The target is a glutamine amidotransferase domain-containing protein from Candidatus Woesearchaeota archaeon.

Target sequence: MILIIDLCYEKDSLSNLEFVQPIRRIVESAHKNTKVLHFTELDSETIGHSEKIILCGTALKDNEFVCHRDEFEFLKDYKKPVLGICAGMQMIGLVFGANIINQKEIGMTQILTKDNIFKDKMVSVFELHNHNITLPRGFTEIAYNDKGMQAIKNDNMYGITFHPEVRNRDFILSFLKL

Starting binder, a 67-residue minibinder: SARERLERIKELAGTDRNEEFYENLAELGEELKRLPSAERKEIAREVLEIAKRHGLENFPALEELAN

Predicted structure:
């Protein structure tokens, strides 16, 4: 089962329709069973039964997740694949000692890639974020653009700034094959 | 208001000010959460039609809101 974690400020908010359900539909289109939990509903049994985790993004002005790093400390001991999307990448950063920095990117842009999870060396992506992170210890930069860092990796833990549900569903499918 | 934001989005969709278009779209998303379901769906459908008319990117989040 793929565990999809909702990072939005409130459980059962309409932001779930914007940032969680499109990810769930892509994962289910790959014939994977999914479980969606809000971060306030996380439990060790569900985490332990998961084969992979996806941390979803949030609305442009929703930064409440920053105050909830403790709920994600389990990532330090989780050895199966993890993908953090936008706010999810920022949460990975917070757990692993990075700082939140101001970096606004809105709209379509191109990124340069340097990891086999990407099919192409130059990829068009959709950005919707006000913040980014410094590189966490133990992570490497695997994509960048003229504004800065765009993707990170440590073993099978990935973070991306962009929203792959807009035009990069192949990235999610590649993550699911890990 | 959500209706004022929609009119701004209509103005931007035919221009080369794409960052401003997507910024207003994100703001509209937040405003839509505060509306009754019928009005939210109507506005979301109007935005989807605008994006399609101008060849803008597919927005799965808008499709979810419109349903």
């Amino acid at each position: 089962m793929i565990l999809i974690i909702d990072l939005c400020y409130e459980k059962d908010s309409l932001s779930n329709l914007e940032f969680v359900q499109p990810i769930r539909r892509i994962v289910e289109s790959a014939h994977k069973n999914t479980k969606v939990l809000h971060f306030t509903e996380l439990d060790s049994e569900t985490i332990g039964h998961s084969e992979k985790i996806i941390l979803c993004g949030t609305a442009l002005k929703d930064n409440e997740f920053v105050c909830h790093r403790d709920e994600f400390e389990f990532l330090k001991d989780y050895k199966k694949p993890v993908l953090g999307i936008c706010a999810g990448m920022q949460m990975i950063g917070l757990v692993f000692g990075a700082n939140i920095i101001n970096q606004k990117e809105i709209g379509m842009t191109q990124i340069l890639t340097k990891d086999n999870i990407f099919k192409d060396k130059m990829v068009s992506v959709f950005e919707l974020h006000n913040h980014n992170i410094t590189l966490p210890r133990g992570f490497t930069e695997i994509a960048y653009n003229d504004k800065g860092m765009q993707a990170i990796k440590n073993d099978n833990m990935y973070g991306i700034t962009f929203h792959p549900e807009v035009r990069n569903r192949d990235f999610i499918l590649s993550f699911l094959k890990l | 208001s959500a209706r004022e934001r929609l009119e701004r989005i209509k103005e931007l969709a035919g221009t080369d000010r794409n960052e401003e278009f997507y910024e207003n779209l994100a703001e509209l998303g937040e405003e839509l959460k505060r509306l009754p379901s019928a009005e939210r769906k109507e506005i979301a459908r109007e935005v989807l039609e605008i994006a399609k008319r101008h060849g803008l990117e597919n927005f799965p989040a808008l499709e979810e809101l419109a349903n």

Every structure here is a computed model, and every effect on binding is a computational call, based on how a structure prediction model scored the interface, not a measurement.

Determine whether binding rises after Tyr22Gln. Tyr22 is on the binder's second helix. The starting design has no pose the model can settle on, so Tyr22 has no target contacts to list. The edit swaps an aromatic ring for a shorter, polar amide.

Result: No, it is predicted to fall. Gln22 has no reliable pose either, so contacts can't explain the drop. The lost aromatic surface is one possible reason. The starting design remains the best design so far.

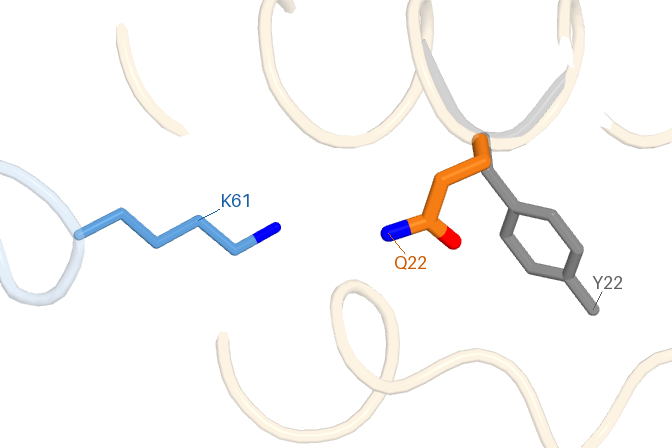
Tyr22Gln near target Lys61, with the old binder laid onto the new pose, the old side chain in gray, the new one in orange and the target in blue. In every panel, a dashed line is a polar contact in that particular model; the discussion ignores those that don't recur across predictions.

Is the pair Gly29Ile and Leu35Ala an upgrade? Gly29 is on the second helix and Leu35 in the loop after it. Neither has a dependable contact to compare with, because the best design so far still lacks a settled pose. One edit adds a greasy side chain, and the other trims one.

Result: Yes, a predicted upgrade. The model now settles on a pose, in which Ile29 lightly touches target Glu18 and Ala35 has no lasting target contact. Ile29 may add some nonpolar surface at the interface, but the edits came together and neither can be credited alone. Both are carried forward.

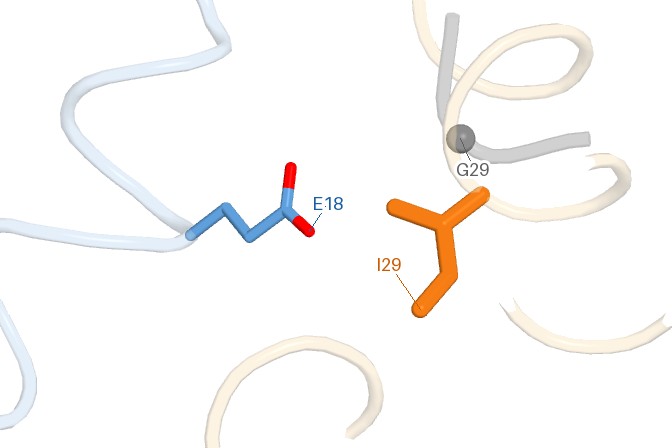
Gly29Ile beside target Glu18.

What's the pair Arg40Lys and Ala61Ser likely to do to binding? Arg40, on the third helix, lies against target Leu14. Ala61, on the fourth helix, lies against target Glu18. The first edit keeps the positive charge, while the second adds a small polar hydroxyl.

Result: Likely diminish it, by a large predicted margin. The settled pose disappears, so there are no new contacts to read. The hydroxyl may suit Ala61's snug spot poorly, but the round can't separate the two edits. The best design so far is unchanged.

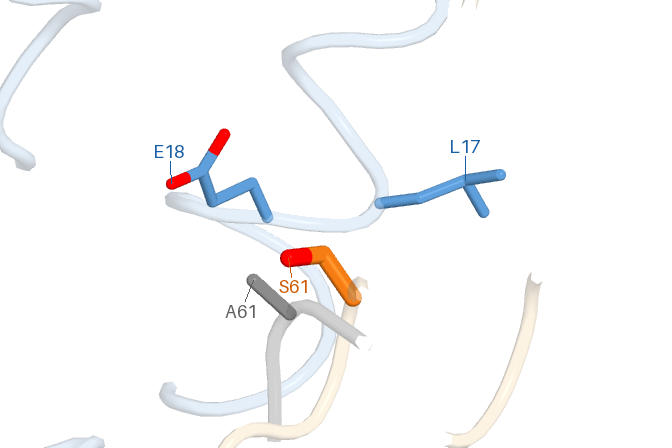
Ala61Ser near target Leu17 and Glu18.

Determine whether binding rises after Ala61Asp and Glu64Lys together. Ala61 rests on target Glu18. Glu64, a turn further along the same helix, touches target Leu17, Pro22 and Arg25, and forms a salt bridge with Arg25.

Result: No, it is predicted to fall sharply, again with no dependable pose. Both edits look unfavorable on charge: Asp61 would bring a negative group toward Glu18, and Lys64 a positive one toward Arg25. How much each contributes is unknown. Neither is kept.

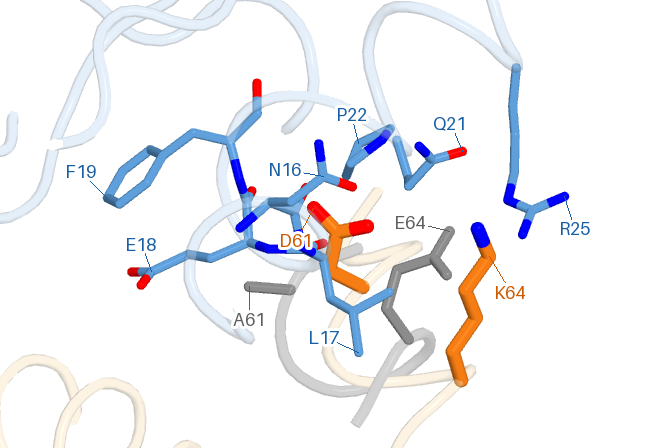
Ala61Asp and Glu64Lys, laid onto the earlier design's pose, with target Asn16, Leu17, Glu18, Phe19, Gln21, Pro22 and Arg25.

Is the pair Ile29His and Ala61His an upgrade? Both old residues meet target Glu18, Ile29 only lightly and Ala61 more closely. Each edit brings in a polar ring, which is much larger than alanine's methyl group.

Result: No, a large predicted downgrade. The model loses its hold on the pose. Crowding at position 61 is a plausible cause, though the edit at 29 could share the blame. The best design so far stands.

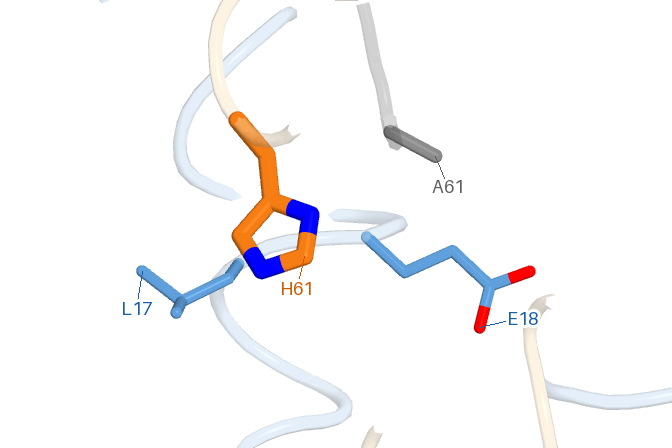
Ala61His, laid onto the earlier design's pose, with target Leu17 and Glu18.

What's the pair Asn58Asp and Ala61Val likely to do to binding? Asn58, in the loop before the fourth helix, grazes target Val166. Ala61 sits against target Glu18. One edit adds a negative charge, and the other adds two methyl groups.

Result: Likely nothing; the two designs are predicted to be about level. Asp58 still grazes Val166, and Val61 still rests on Glu18. The contacts are kept, which fits the flat outcome: a modest nonpolar side chain seems tolerable at 61. With no gain, neither edit is adopted.

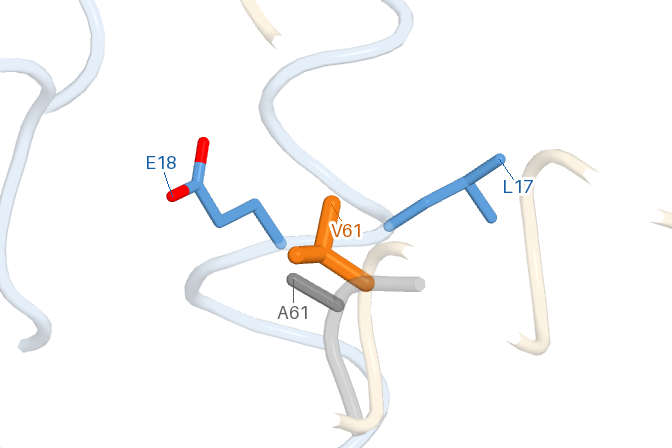
Ala61Val near target Leu17 and Glu18.

Determine whether binding rises after Glu31Asp and Lys33Glu. Both positions are late in the second helix. Glu31 has no lasting target contact. Lys33 touches target Leu14, Ser15 and Glu18, with a hydrogen bond to Ser15 and a salt bridge with Glu18.

Result: No, it is predicted to fall. Glu33 now meets target Ser13 and Leu14 and hydrogen-bonds to Leu14's backbone, but the salt bridge with Glu18 is gone. The pose shifts too: Tyr22 leaves target Met108 and Arg40 leaves Leu14, while Glu27 gains a salt bridge with target Lys61. Reversing the charge at 33 probably hurts, although Glu31Asp came with it. The best design so far keeps Glu31 and Lys33.

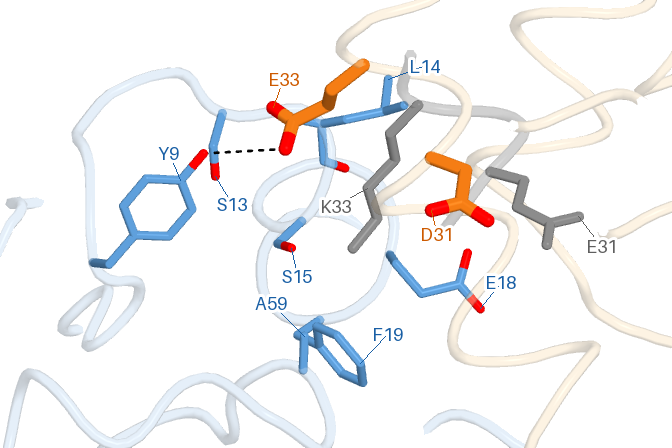
Lys33Glu and Glu31Asp with target Tyr9, Ser13, Leu14, Ser15, Glu18, Phe19 and Ala59.

Is the pair Lys33Tyr and Glu64Asn an upgrade? Lys33 pairs with target Glu18, and Glu64 pairs with target Arg25. The edits replace both charged side chains with neutral ones.

Result: No, a large predicted downgrade, with no pose to rely on. Neither new side chain can form a salt bridge, so two charge pairings are given up at once. Which loss matters more can't be told from this round. Both edits are dropped.

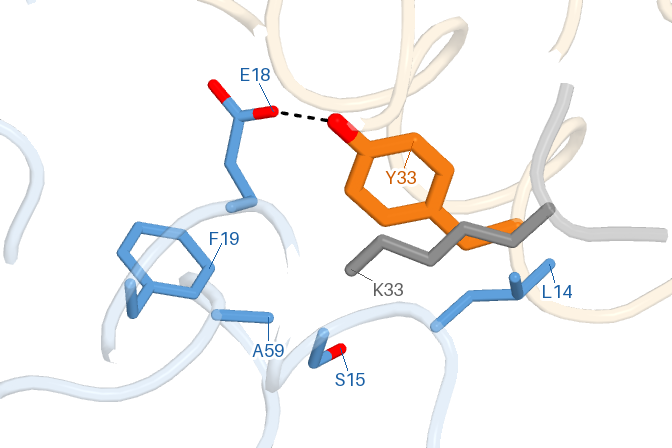
Lys33Tyr with target Leu14, Ser15, Glu18, Phe19 and Ala59.

What's the pair Glu19Leu and Tyr22Glu likely to do to binding? Both are on the second helix. Glu19 lightly touches target Ile106. Tyr22 lies across target Ile106, Gly107, Met108 and Phe126.

Result: Likely diminish it, and the predicted drop is large. No settled pose remains. A charged side chain is a poor substitute for an aromatic ring on a largely nonpolar patch, which may explain much of the loss, but Glu19Leu can't be ruled out. The best design so far still has Glu19 and Tyr22.

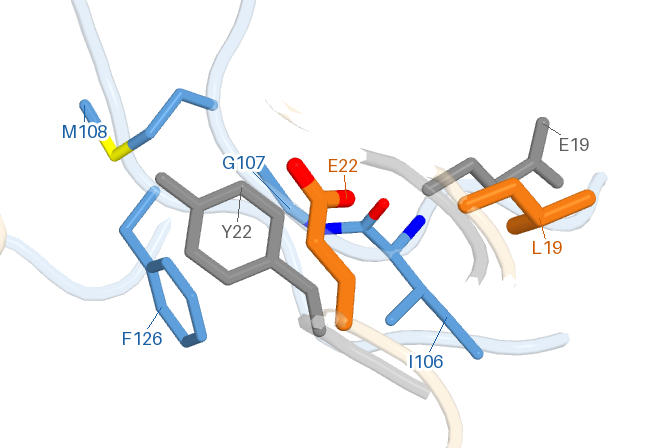
Tyr22Glu and Glu19Leu, laid onto the earlier design's pose, with target Ile106, Gly107, Met108 and Phe126.

Determine whether binding rises after Glu30Leu and Ala61Arg. Glu30, on the second helix, sits near target Glu18, a pairing of like charges. Ala61 also rests against Glu18. On charge alone, both edits might look helpful, since one removes a negative group and the other adds a positive one.

Result: No, it is predicted to fall far, and the pose is lost. Arginine's bulk may be too much for position 61, whatever its charge offers. The edits weren't tried apart, so that stays a guess. Neither goes forward.

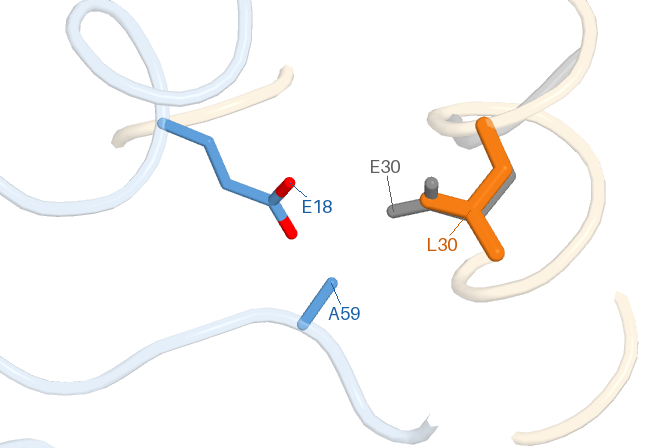
Glu30Leu, laid onto the earlier design's pose, with target Glu18 and Ala59.

Is Ala51Glu an upgrade? Ala51 is on the third helix and has no lasting contact with the target. The edit puts a charged side chain there.

Result: Yes, a large predicted upgrade. Glu51 doesn't touch the target either. Elsewhere, Asn18's side chain gains a hydrogen bond to the backbone of target Met108, and Glu57 reaches target Met108 and Arg167, while Tyr22 lets go of Ile106. The edit is the only change, so it gets the credit, but the contacts don't show how it works. Glu51 joins the best design so far.

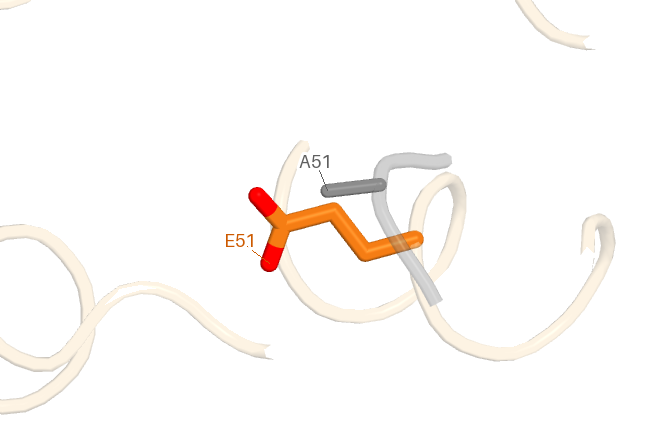
Ala51Glu, with no target residue close enough to be drawn.

What's the pair Lys33Glu and Glu64Ala likely to do to binding? Lys33 still has its salt bridge with target Glu18 and hydrogen bond to Ser15. Glu64 still has its salt bridge with target Arg25 and its contacts with Leu17 and Pro22.

Result: Likely diminish it, by a large predicted margin. Glu33 meets target Ser13 and Leu14 but ends up near Glu10, another negative charge. Ala64 only grazes Leu17. The pose shifts, costing Asn18's hydrogen bond and Tyr22's contact with Met108. Losing both salt bridges is a likely factor, with the shares unknown. The best design so far is untouched.

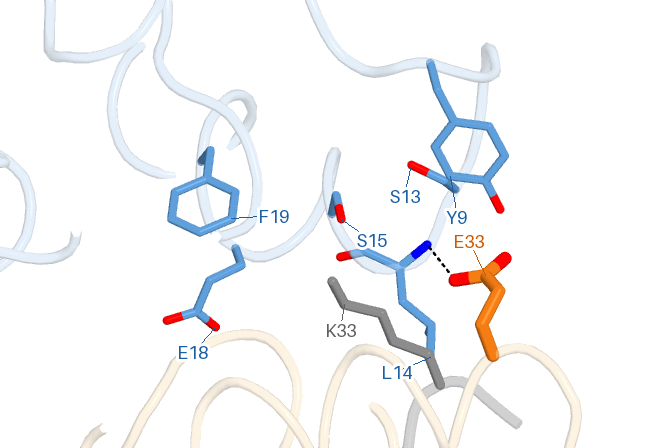
Lys33Glu with target Tyr9, Ser13, Leu14, Ser15, Glu18 and Phe19.

Determine whether binding rises after Lys33Glu alone. The lysine's contacts are the same as before: target Leu14, Ser15 and Glu18, including the salt bridge with Glu18.

Result: No, it is predicted to fall, and far. Glu33 touches target Ser13 and Leu14 and hydrogen-bonds to Leu14's backbone, and Phe59 gains contacts with Glu18 and Leu128. Even so, Asn18's hydrogen bond and Tyr22's contact with Met108 are lost. With no second edit involved, the drop belongs to this one, probably because a negative side chain can't pair with Glu18. Lys33 stays.

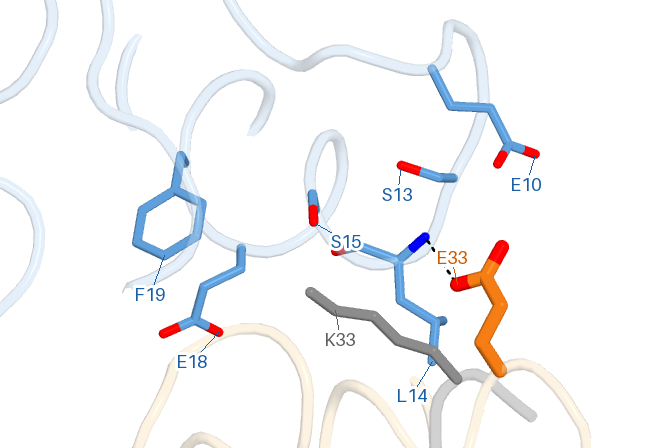
Lys33Glu with target Glu10, Ser13, Leu14, Ser15, Glu18 and Phe19.

Is Tyr22Phe an upgrade? Tyr22 now touches target Gly107, Met108 and Phe126. The edit keeps the ring and removes only its hydroxyl.

Result: No, a predicted downgrade. Phe22 touches the same three residues, and the one listed loss is Glu57's contact with Met108. The hydroxyl seems to matter, but the contacts don't show why. The best design so far keeps Tyr22.

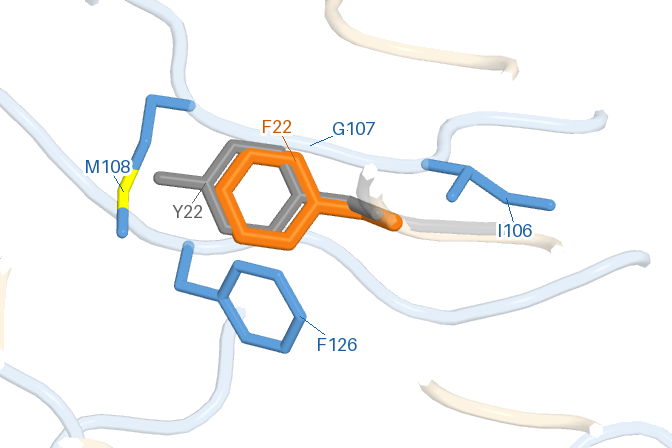
Tyr22Phe with target Ile106, Gly107, Met108 and Phe126.

What's the pair Glu30Asp and Glu57Val likely to do to binding? Glu30 sits near the like charge of target Glu18. Glu57, in the loop before the fourth helix, touches target Met108 and Arg167 and has a salt bridge with Arg167.

Result: Likely enhance it, according to the prediction. Val57 gives up the salt bridge but touches Met108, Val166 and Arg167. Asp30 is still near Glu18, and Ile29 now rests more firmly on Glu18. Nonpolar contact with Met108 and Val166 may repay the lost charge pairing, though the edits can't be separated. Both are carried forward.

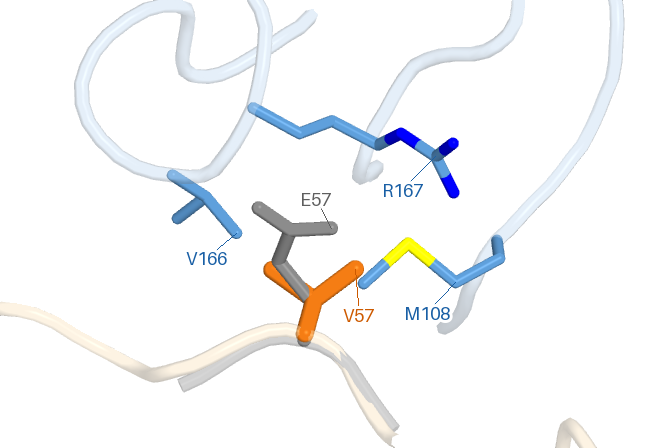
Glu57Val with target Met108, Val166 and Arg167.

Determine whether binding rises after Tyr22Phe and Ile29Met. Tyr22 touches target Gly107, Met108 and Phe126, and Ile29 rests on target Glu18. Both edits keep the side chains largely nonpolar.

Result: No, it is predicted to fall far. Phe22 keeps Gly107 and Phe126 but loses Met108, and Met29 still meets Glu18. Asn18's hydrogen bond also goes, as do Val57's contact with Arg167 and Phe59's with Met108. Contacts around Met108 seem to loosen together, but no single edit can be blamed. Tyr22 and Ile29 remain.

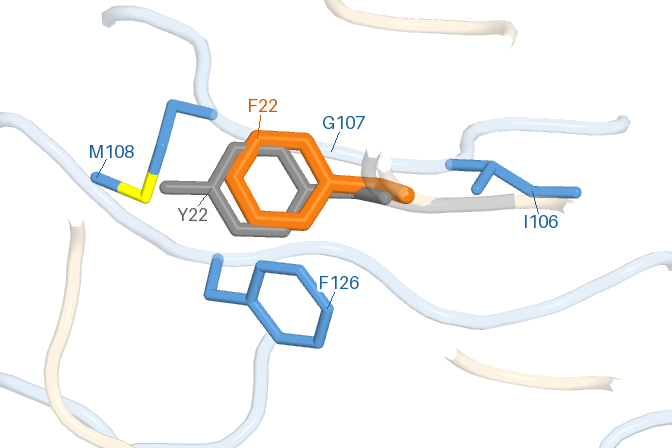
Tyr22Phe with target Ile106, Gly107, Met108 and Phe126.

The best design overall is therefore the one carrying Gly29Ile, Leu35Ala, Ala51Glu, Glu30Asp and Glu57Val. It is predicted to be far better than the starting design, and its modelled interface is a confident one.

Final binder: SARERLERIKELAGTDRNEEFYENLAELIDELKRAPSAERKEIAREVLEIEKRHGLVNFPALEELAN

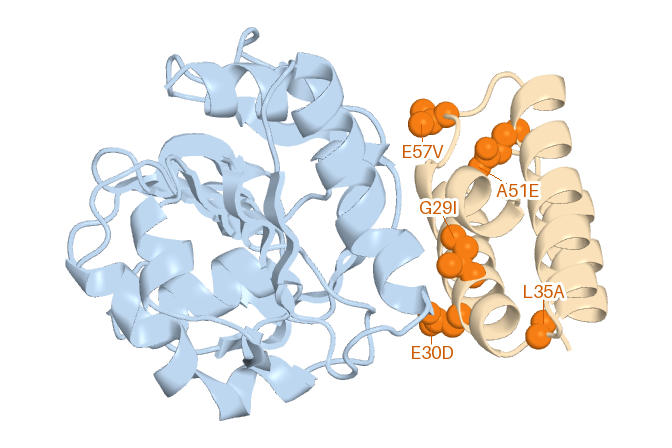
The whole final complex, with the target in pale blue, the binder in pale orange and the side chains that differ from the start as orange spheres.

What does this target want from a binder? The predictions favor an aromatic residue with a hydroxyl at 22, against target Gly107, Met108 and Phe126: Gln and Phe each do worse alone. Nearby, Asn18 hydrogen-bonds to Met108's backbone, Glu23 forms a salt bridge with target Lys104, and Ala26 meets Leu128.

Position 33 calls for a positive side chain to pair with target Glu18; the clearest evidence is that Glu alone costs a lot. Position 64 seems to want a negative one for target Arg25, since Lys, Asn and Ala all accompany large drops, though always beside another edit. Position 61 appears to need something compact and nonpolar: Val is tolerated, while Ser, Asp, His and Arg appear only in pairs that fare far worse. Val57, Phe59 and Pro60 supply nonpolar contact around target Met108 and Val166, and Ile29 adds some at Glu18.

The things to avoid are reversed charges at 33 and probably 64, bulk or polarity at 61, and loss of the tyrosine at 22. Ala51Glu adds a caution: a residue far from the target can still change the prediction greatly, for reasons the contacts don't reveal.